Antibody Fv variants against a Williamsia DUF3263 domain-containing protein

The target is a DUF3263 domain-containing protein from Williamsia, possibly a single domain of it. The site combines helical and loop residues from its N-terminal half with an arginine-rich helix near its C terminus.

Target sequence: MFAMSLKPQQQQMVEFESHWYQFGGGPSDQIRERFGMPVRDFFAELNNIVDEEPPSSLNPHDVERMRGVIRRRLWLAS

Starting Fv: VH: QVQLVQSGAEVKKPGASVKVSCKAFGYSFTGYVMHWVRQAPGQGLEWVGWIYPFTGETRYAQKFQGRVTMTRDTSISTAYMELSRLRSDDTAVYYCARFPLTEDTGMDSWGQGTMVTVSS VL: DIQMTQSPSSVSASVGDRVTIACQASQYIKYALNWYQQRPGKAPQLLIYKASTLESGVPSRFSGSGSGTDFTLTINSLQPEDFATYYCQQDKTSRLTFGGGTKLEIK

A model of the two together, with the target as the first chain:
Amino acid sequence: MFAMSLKPQQQQMVEFESHWYQFGGGPSDQIRERFGMPVRDFFAELNNIVDEEPPSSLNPHDVERMRGVIRRRLWLAS
Amino acid sequence: QVQLVQSGAEVKKPGASVKVSCKAFGYSFTGYVMHWVRQAPGQGLEWVGWIYPFTGETRYAQKFQGRVTMTRDTSISTAYMELSRLRSDDTAVYYCARFPLTEDTGMDSWGQGTMVTVSS
Amino acid sequence: DIQMTQSPSSVSASVGDRVTIACQASQYIKYALNWYQQRPGKAPQLLIYKASTLESGVPSRFSGSGSGTDFTLTINSLQPEDFATYYCQQDKTSRLTFGGGTKLEIK
């Protein structure tokens, strides 16, 4: 299967949230400071990444938990 | 094991304010949004708003904008709802209810409710 | 805000009956629909989330269906403890709304 190449910032976003999804998602102030973007944009981009090409480092169960947290964080930011 | 314990009943006069507390037990307080939902006698459920304890962010129903303030104290796992300029039609039971961010579920645990009576 | 319309507002039924309760959203909510049961004098309890998923401990006689704007709660073989008020609630947006409720009474 062809895996889509992630840009360096996109890879860092996935790695960051891989640590945080279990706790309700990354802290808003850290997202703004580390990635220089609004929280809504962060989770919207992450949602697109996980939808199109789930990270190969996550098993299907962890991907589904991460999707759930992304949905809830987008919900909070709406 | 999860439990939400609310403060006791309140009787208020029109124009006053009320502050209801909701203390959380048995789970990570920051991993869940806290909703406030009210129910007037003989009526349905009405969403008042939510607070996200991790950040302190809030969202209020439009009809309560400018009269409600939701806060929290994460050191004691407690959420608060304060409603000002009370009217007789604010008489209701006020519930807190948790809403997970780590799972895609509804309001899966509710406080026992706090009766607030507004009468002259 | 998304309006949630429940019908009927009340229904009389007997133990053993099958009952359906409808909930309609004023706009598309996909499956972001939850159902709650409230027994007299008690706090509400979550029954069903994501339109059709039963909460842990909820009897299998309860089921939910629908997506988009039209949703149904079905109770098969009513039991005495099922006489309560039922509410639907959308969580598609961060401004939540409840339906008006359906009171299920013993006939």
């Amino acid at each position: 299967m062809f895996a889509m190449s992630l840009k360096p910032q996109q890879q860092q976003m996935v790695e960051f949230e891989s640590h945080w999804y279990q706790f309700g998602g990354g802290p808003s102030d850290q997202i703004r400071e580390r990635f220089g973007m609004p929280v809504r944009d962060f989770f919207a981009e992450l949602n697109n990444i996980v939808d199109e090409e789930p990270p190969s480092s996550l098993n299907p169960h962890d991907v589904e938990r991460m999707r759930g947290v992304i949905r809830r964080r987008l919900w909070l930011a709406s | 094991q999860v439990q939400l314990v609310q403060s006791g009943a309140e009787v208020k006069k029109p124009g006053a304010s009320v502050k209801v507390s909701c203390k959380a037990f048995g789970y990570s307080f920051t991993g869940y949004v806290m909703h406030w939902v009210r129910q007037a006698p003989g009526q349905g459920l009405e969403w008042v708003g939510w607070i996200y304890p991790f950040t302190g962010e809030t969202r209020y129903a439009q009809k309560f904008q400018g009269r409600v303030t939701m806060t929290r104290d994460t050191s004691i796992s407690t959420a608060y709802m304060e409603l000002s300029r009370l009217r007789s039609d604010d008489t209701a039971v006020y519930y807190c209810a948790r809403f997970p961010l780590t799972e895609d579920t509804g309001m899966d645990s509710w406080g026992q409710g706090t009766m607030v009576t507004v009468s002259s | 805000d998304i309006q949630m319309t429940q019908s009927p507002s009340s229904v009389s039924a007997s133990v053993g009956d099958r009952v359906t309760i409808a909930c309609q959203a004023s706009q598309y909510i996909k499956y972001a629909l939850n159902w709650y049961q409230q027994r007299p004098g008690k706090a509400p309890q979550l029954l069903i989330y994501k339109a059709s998923t039963l909460e842990s401990g909820v009897p299998s006689r309860f089921s939910g269906s629908g997506s988009g704007t039209d949703f149904t709660l079905t109770i098969n073989s009513l039991q005495p403890e099922d006489f309560a008020t039922y509410y639907c609630q959308q969580d598609k947006t961060s401004r939540l709304t409840f339906g008006g409720g359906t009171k299920l009474e013993i006939k």

Numbering is sequential along each chain and follows no antibody scheme. Binder residues are marked VH or VL, and unmarked residues belong to the target. All structures and binding effects described here are computed, and none has been measured.

1. The predicted effect of VH Phe99Asn + Asp104Ser on binding is about neutral, and the starting design is retained. In CDR-H3, VH Phe99 lies against target Arg72 and Trp75, and VH Asp104 forms a salt bridge with Arg72. The smaller, polar replacements only graze these partners. Neither original interaction therefore appears essential here, although the pair could conceal opposing effects.

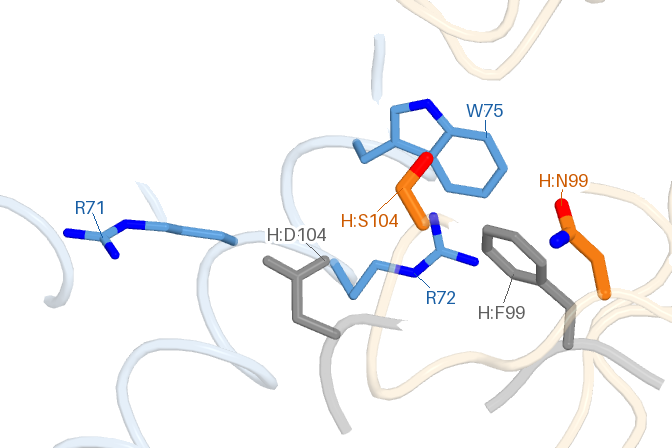
VH Phe99Asn + Asp104Ser near target Arg71, Arg72 and Trp75, with old side chains gray, new ones orange and target residues blue. Throughout, dashed lines are the polar contacts of just the one model drawn; the text follows the consensus of the predictions, so the two can differ.

2. Incorporating VH Leu101Val is expected to leave affinity much the same, and the mutation is not kept. This CDR-H3 leucine contacts Gly24, Arg72 and Leu76 of the target. Valine keeps the first two and exchanges Leu76 for Arg73, which suggests that a shorter aliphatic side chain can serve in this setting.

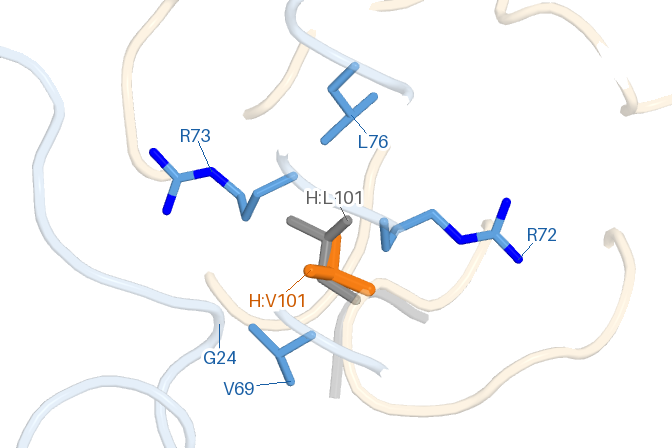
VH Leu101Val among target Gly24, Val69, Arg72, Arg73 and Leu76.

3. With VH Tyr52Val + VL Ser94Leu, modelled binding falls far below that of the starting design. Originally, VH Tyr52 in CDR-H2 rests on Leu76, and VL Ser94 in CDR-L3 rests on Trp75. The mutant cannot be placed reliably on the target, so its contacts are unknown. The lost aromatic ring, the added bulk beside Trp75 or both could be responsible.

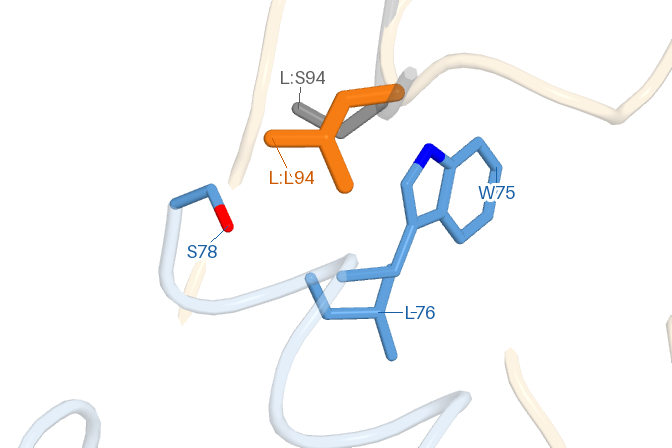
VL Ser94Leu beside target Trp75, Leu76 and Ser78.

4. VH Trp50Val + VL Ala32Gln is predicted to weaken binding. The indole of VH Trp50 in CDR-H2 covers Trp75 and Leu76, whereas VL Ala32 in CDR-L1 has no consistent partner. Removal of a broad hydrophobic surface is a plausible cause, but the mutant yields no dependable binding geometry and the two mutations are not separated.

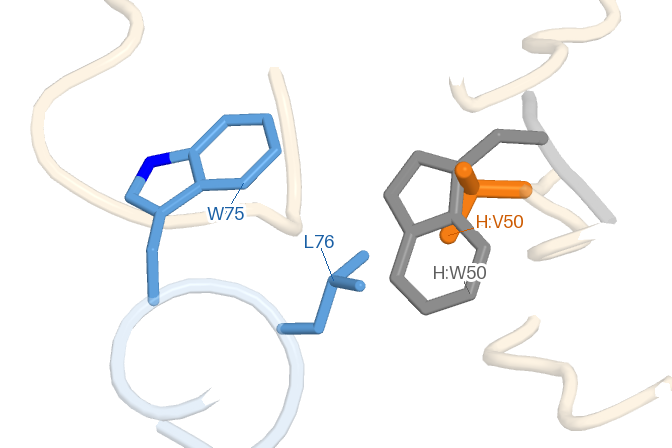
VH Trp50Val beside target Trp75 and Leu76.

5. Under VH Pro100Glu, the computed interface becomes weaker. The backbone of this CDR-H3 proline hydrogen bonds to Arg72, while the mutant's placement is too uncertain to assign contacts. A nearby arginine might seem to invite an acidic residue, but proline restricts the backbone, and its influence on loop shape may matter more.

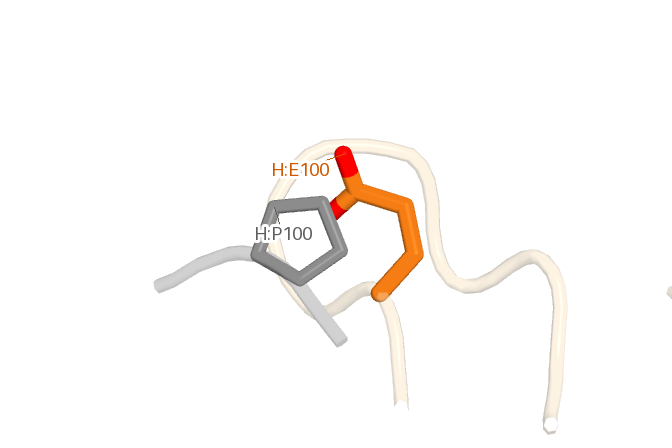
VH Pro100Glu, with no target residue near enough to be drawn.

6. For VH Thr55Asp + Thr102Arg, the predicted effect on binding is favorable, and this mutant becomes the best design so far. Both threonines only brush the target. In CDR-H2, VH Asp55 now meets Pro27, hydrogen bonds to the backbone and side chain of Ser28, and forms a salt bridge with Arg73. In CDR-H3, VH Arg102 bonds to the Gln22 backbone but approaches the like charge of Arg65. A salt bridge also appears between VH Glu57 and Arg32. The aspartate looks better suited to this basic surface, although the pair does not isolate its contribution.

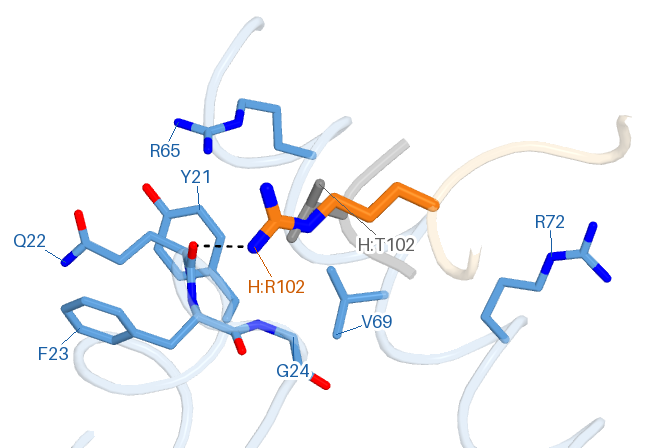
VH Thr102Arg with target residues including Gln22, Phe23, Arg65 and Arg72.

7. Introducing VH Trp50Gly is expected to reduce affinity relative to the best design so far. The tryptophan sits against Leu76, whereas glycine scarcely reaches Trp75, and the Fv adopts a different pose. Together with mutant 4, this suggests that a large side chain here helps to seat the end of the target helix.

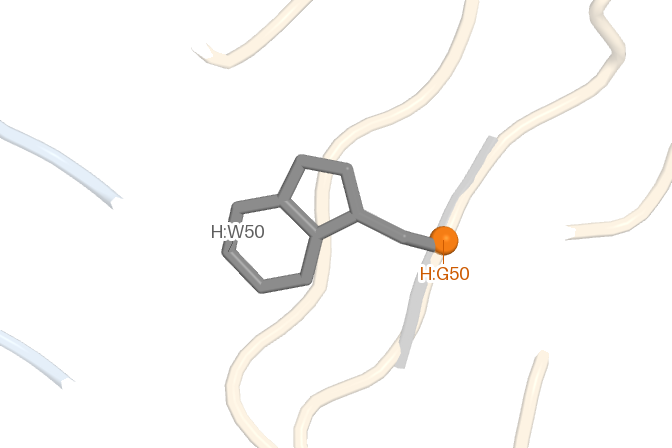
VH Trp50Gly, with the previous binder superposed on the new pose and no target residue close enough to show.

8. After VH Phe54Gln, modelled binding rises sharply, and the mutation is carried forward. The CDR-H2 phenylalanine makes nonpolar contacts with Trp20, Phe23 and Pro27. Glutamine keeps Pro27 and hydrogen bonds to both the backbone and side chain of Ser28. VH Asp55 gives up Pro27 and its bond to the Ser28 backbone while settling against that serine, and VH Tyr52 loses a bond to the Gly24 backbone. In CDR-L3, VL Asp91 gains a salt bridge with Arg72, and the VL Lys92 backbone bonds to Trp75. The region around Ser28 appears to reward hydrogen bonding over aromatic bulk.

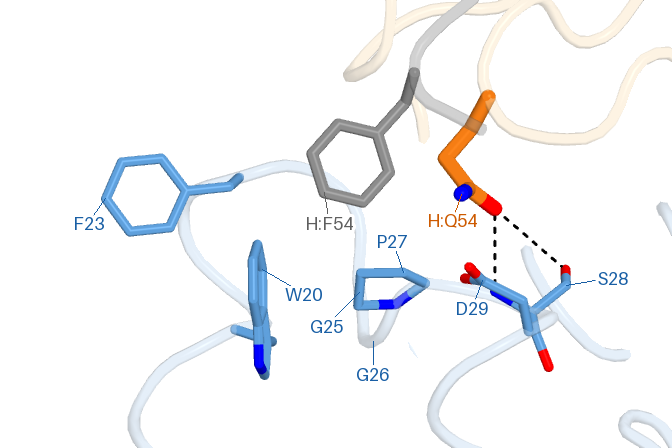
VH Phe54Gln with target residues including Trp20, Phe23, Pro27 and Ser28.

9. VH Pro100Gln is predicted to weaken binding. The proline now makes only marginal contact with Arg72, and glutamine finds no stable partner. Further along the loop, VH Arg102 contacts Gln22 and nears the positive Arg65, which pairs with VH Glu103. Direct contacts explain little, but the results for both glutamate and glutamine fit a conformational role for proline.

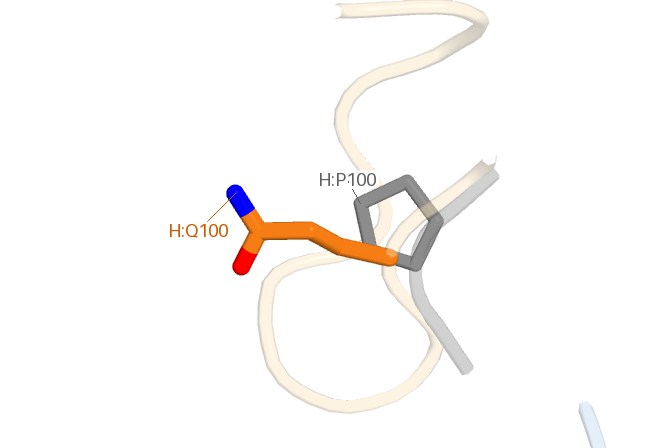
VH Pro100Gln, with no target residue within drawing range.

10. With VH Tyr52Val, the computed interface becomes much weaker. Tyrosine lies against Arg73 and Leu76 and hydrogen bonds to Arg73, while valine reaches only Leu76. The bonds from VH Gln54 to Ser28 also disappear, as does the packing of VH Asp55 there. New backbone bonds from VH Pro100 and VH Glu103 to Arg72 evidently do not compensate. The tyrosine probably both grips the helix and positions its CDR-H2 neighbors.

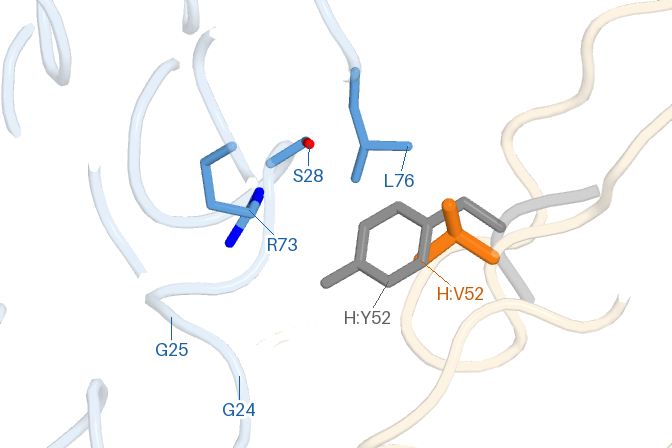
VH Tyr52Val among target Gly24, Gly25, Ser28, Arg73 and Leu76.

11. The predicted effect of VL Ser94Phe on binding is strongly unfavorable. Phenylalanine preserves the serine's contact with Trp75 and adds Ser78, while VH Arg102 comes close to the like-charged Arg65. These contacts do not readily explain so large a loss. A preference for a small polar residue is one reading, consistent with the leucine in mutant 3.

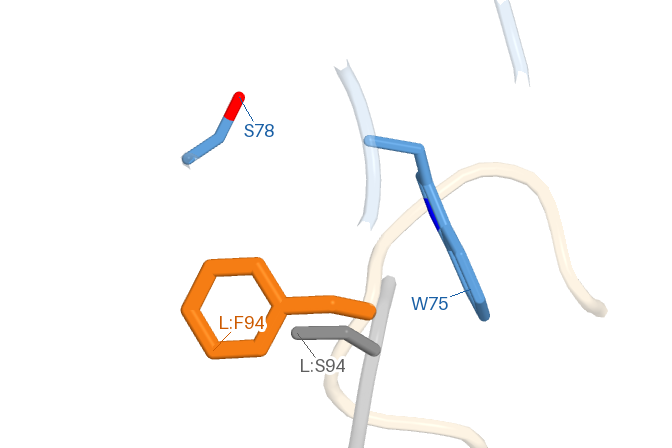
VL Ser94Phe beside target Trp75 and Ser78.

12. Incorporating VH Tyr52Asp + Gln54Asn is expected to reduce affinity greatly. Aspartate loses the tyrosine's hold on Arg73 and hardly reaches Leu76. Asparagine, one methylene shorter than glutamine, keeps neither Pro27 nor Ser28. The pose shifts, with VH Val33, VH His35 and VH Trp50 moving onto Trp75 and VH Asp55 leaving Ser28. Polarity without sufficient reach seems inadequate, although the loss cannot be apportioned between the mutations.

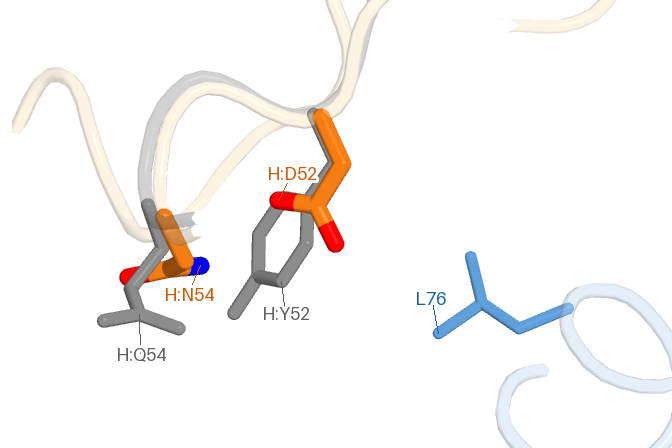
VH Tyr52Asp + Gln54Asn near target Leu76, with the previous binder superposed on the new pose.

13. After VH Arg102Thr, modelled binding moves upward, and this return to the starting residue gives the best design so far. The arginine bonds to Arg72 through its own backbone. Threonine instead nestles against Gln22 and Phe23, and VL Ser94 gains a hydrogen bond to the Trp75 backbone. Removing a positive charge from beside a basic surface may help. The result also points to VH Asp55 as the useful part of mutant 6, although the background has since changed.

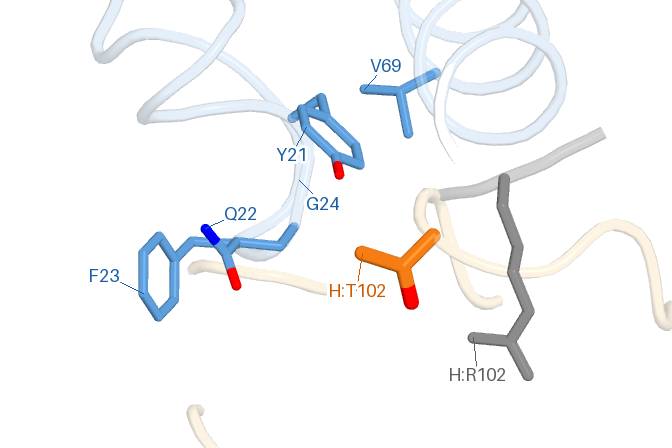
VH Arg102Thr near target Tyr21, Gln22, Phe23, Gly24 and Val69, with the previous binder superposed on the new pose.

14. VH Gln54Leu + Arg59Tyr is predicted to weaken binding severely. Leucine still touches Pro27, but its side chain cannot hydrogen bond to Ser28. Also in CDR-H2, VH Arg59 bonds to the Leu76 backbone, whereas tyrosine makes no lasting contact. The VL Asp91 backbone loses its bond to Arg72, and gains elsewhere, including a salt bridge from VH Glu57 to Arg32, appear insufficient. Each mutation removes hydrogen bonding, so either may contribute.

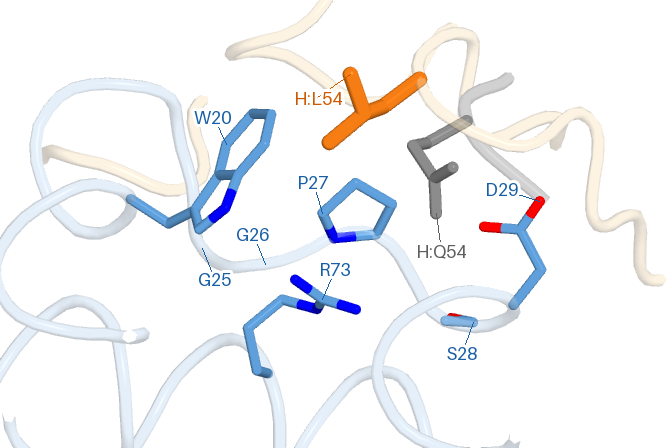
VH Gln54Leu with target residues including Trp20, Pro27, Ser28 and Arg73.

15. Under VH Asp104Trp, the computed interface becomes weaker. The salt bridge with Arg72 gives way to packing against Gly68, Arg71 and Arg72 and a hydrogen bond to the Gly68 backbone. Arg72 gains a bond with the VH Thr105 backbone but loses one with that of VL Asp91, and VH Thr102 leaves Gln22. Because serine is tolerated here in mutant 1, disruption by the bulky indole is a likelier cause than loss of charge alone.

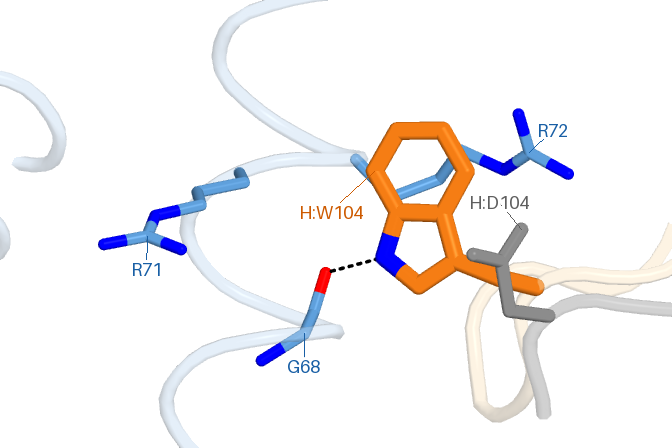
VH Asp104Trp beside target Gly68, Arg71 and Arg72.

16. For VH Leu101Val + Asp104Trp, the predicted effect on binding is strongly unfavorable. Valine keeps Arg72 but loses the leucine's contacts with Gly24 and Leu76. Tryptophan replaces the salt bridge with packing along Arg71, Arg72 and Trp75. VH Phe99 parts from Trp75, VH Thr102 from Gln22, and the VL Asp91 backbone from Arg72. The drop exceeds that for tryptophan alone, suggesting that valine, though neutral in the starting design, becomes costly in an already disturbed loop.

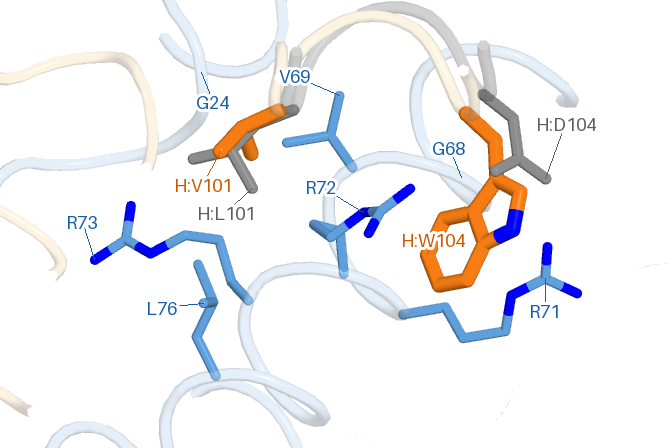
VH Leu101Val + Asp104Trp with target residues including Gly24, Arg71, Arg72 and Leu76.

The best design overall is mutant 13, which differs from the start by VH Phe54Gln + Thr55Asp and is predicted to bind far better.

Final Fv: VH: QVQLVQSGAEVKKPGASVKVSCKAFGYSFTGYVMHWVRQAPGQGLEWVGWIYPQDGETRYAQKFQGRVTMTRDTSISTAYMELSRLRSDDTAVYYCARFPLTEDTGMDSWGQGTMVTVSS VL: DIQMTQSPSSVSASVGDRVTIACQASQYIKYALNWYQQRPGKAPQLLIYKASTLESGVPSRFSGSGSGTDFTLTINSLQPEDFATYYCQQDKTSRLTFGGGTKLEIK

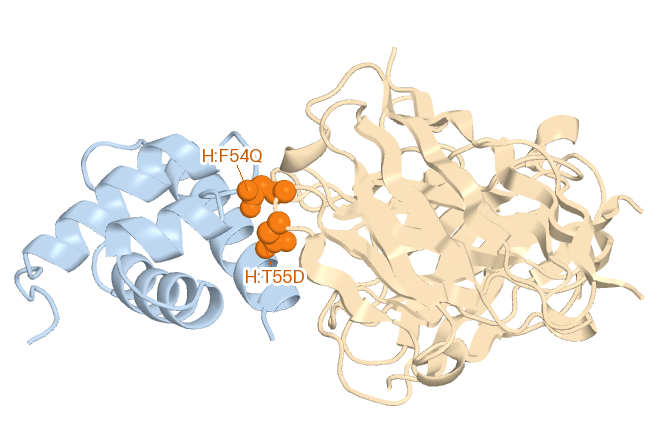
The whole final complex, with the target pale blue, the binder pale orange and the side chains that differ from the start as orange spheres.

The predictions favor a binder that surrounds target Trp75 and Leu76 with nonpolar surface and offers polar partners to Ser28, Arg72 and Arg73. In CDR-H2, they favor the large aromatics VH Trp50 and VH Tyr52 over Leu76, and the hydrogen-bonding amide of VH Gln54 at Ser28. VH Asp55 and VH Arg59 add bonds to Ser28 and the Leu76 backbone, respectively, although neither is varied alone. CDR-L3 holds Trp75 through backbone hydrogen bonds, VL Leu96 and the small VL Ser94, while VL Asp91 and VH Asp104 pair with Arg72.

In CDR-H3, the predictions prefer VH Pro100 and VH Thr102, and they tolerate smaller residues at VH positions 99, 101 and 104 in the starting background. They disfavor shrinking VH Trp50 or VH Tyr52, replacing the proline, placing arginine at VH position 102, and adding bulk at VL position 94 or VH position 104, even when the larger side chain touches more of the target.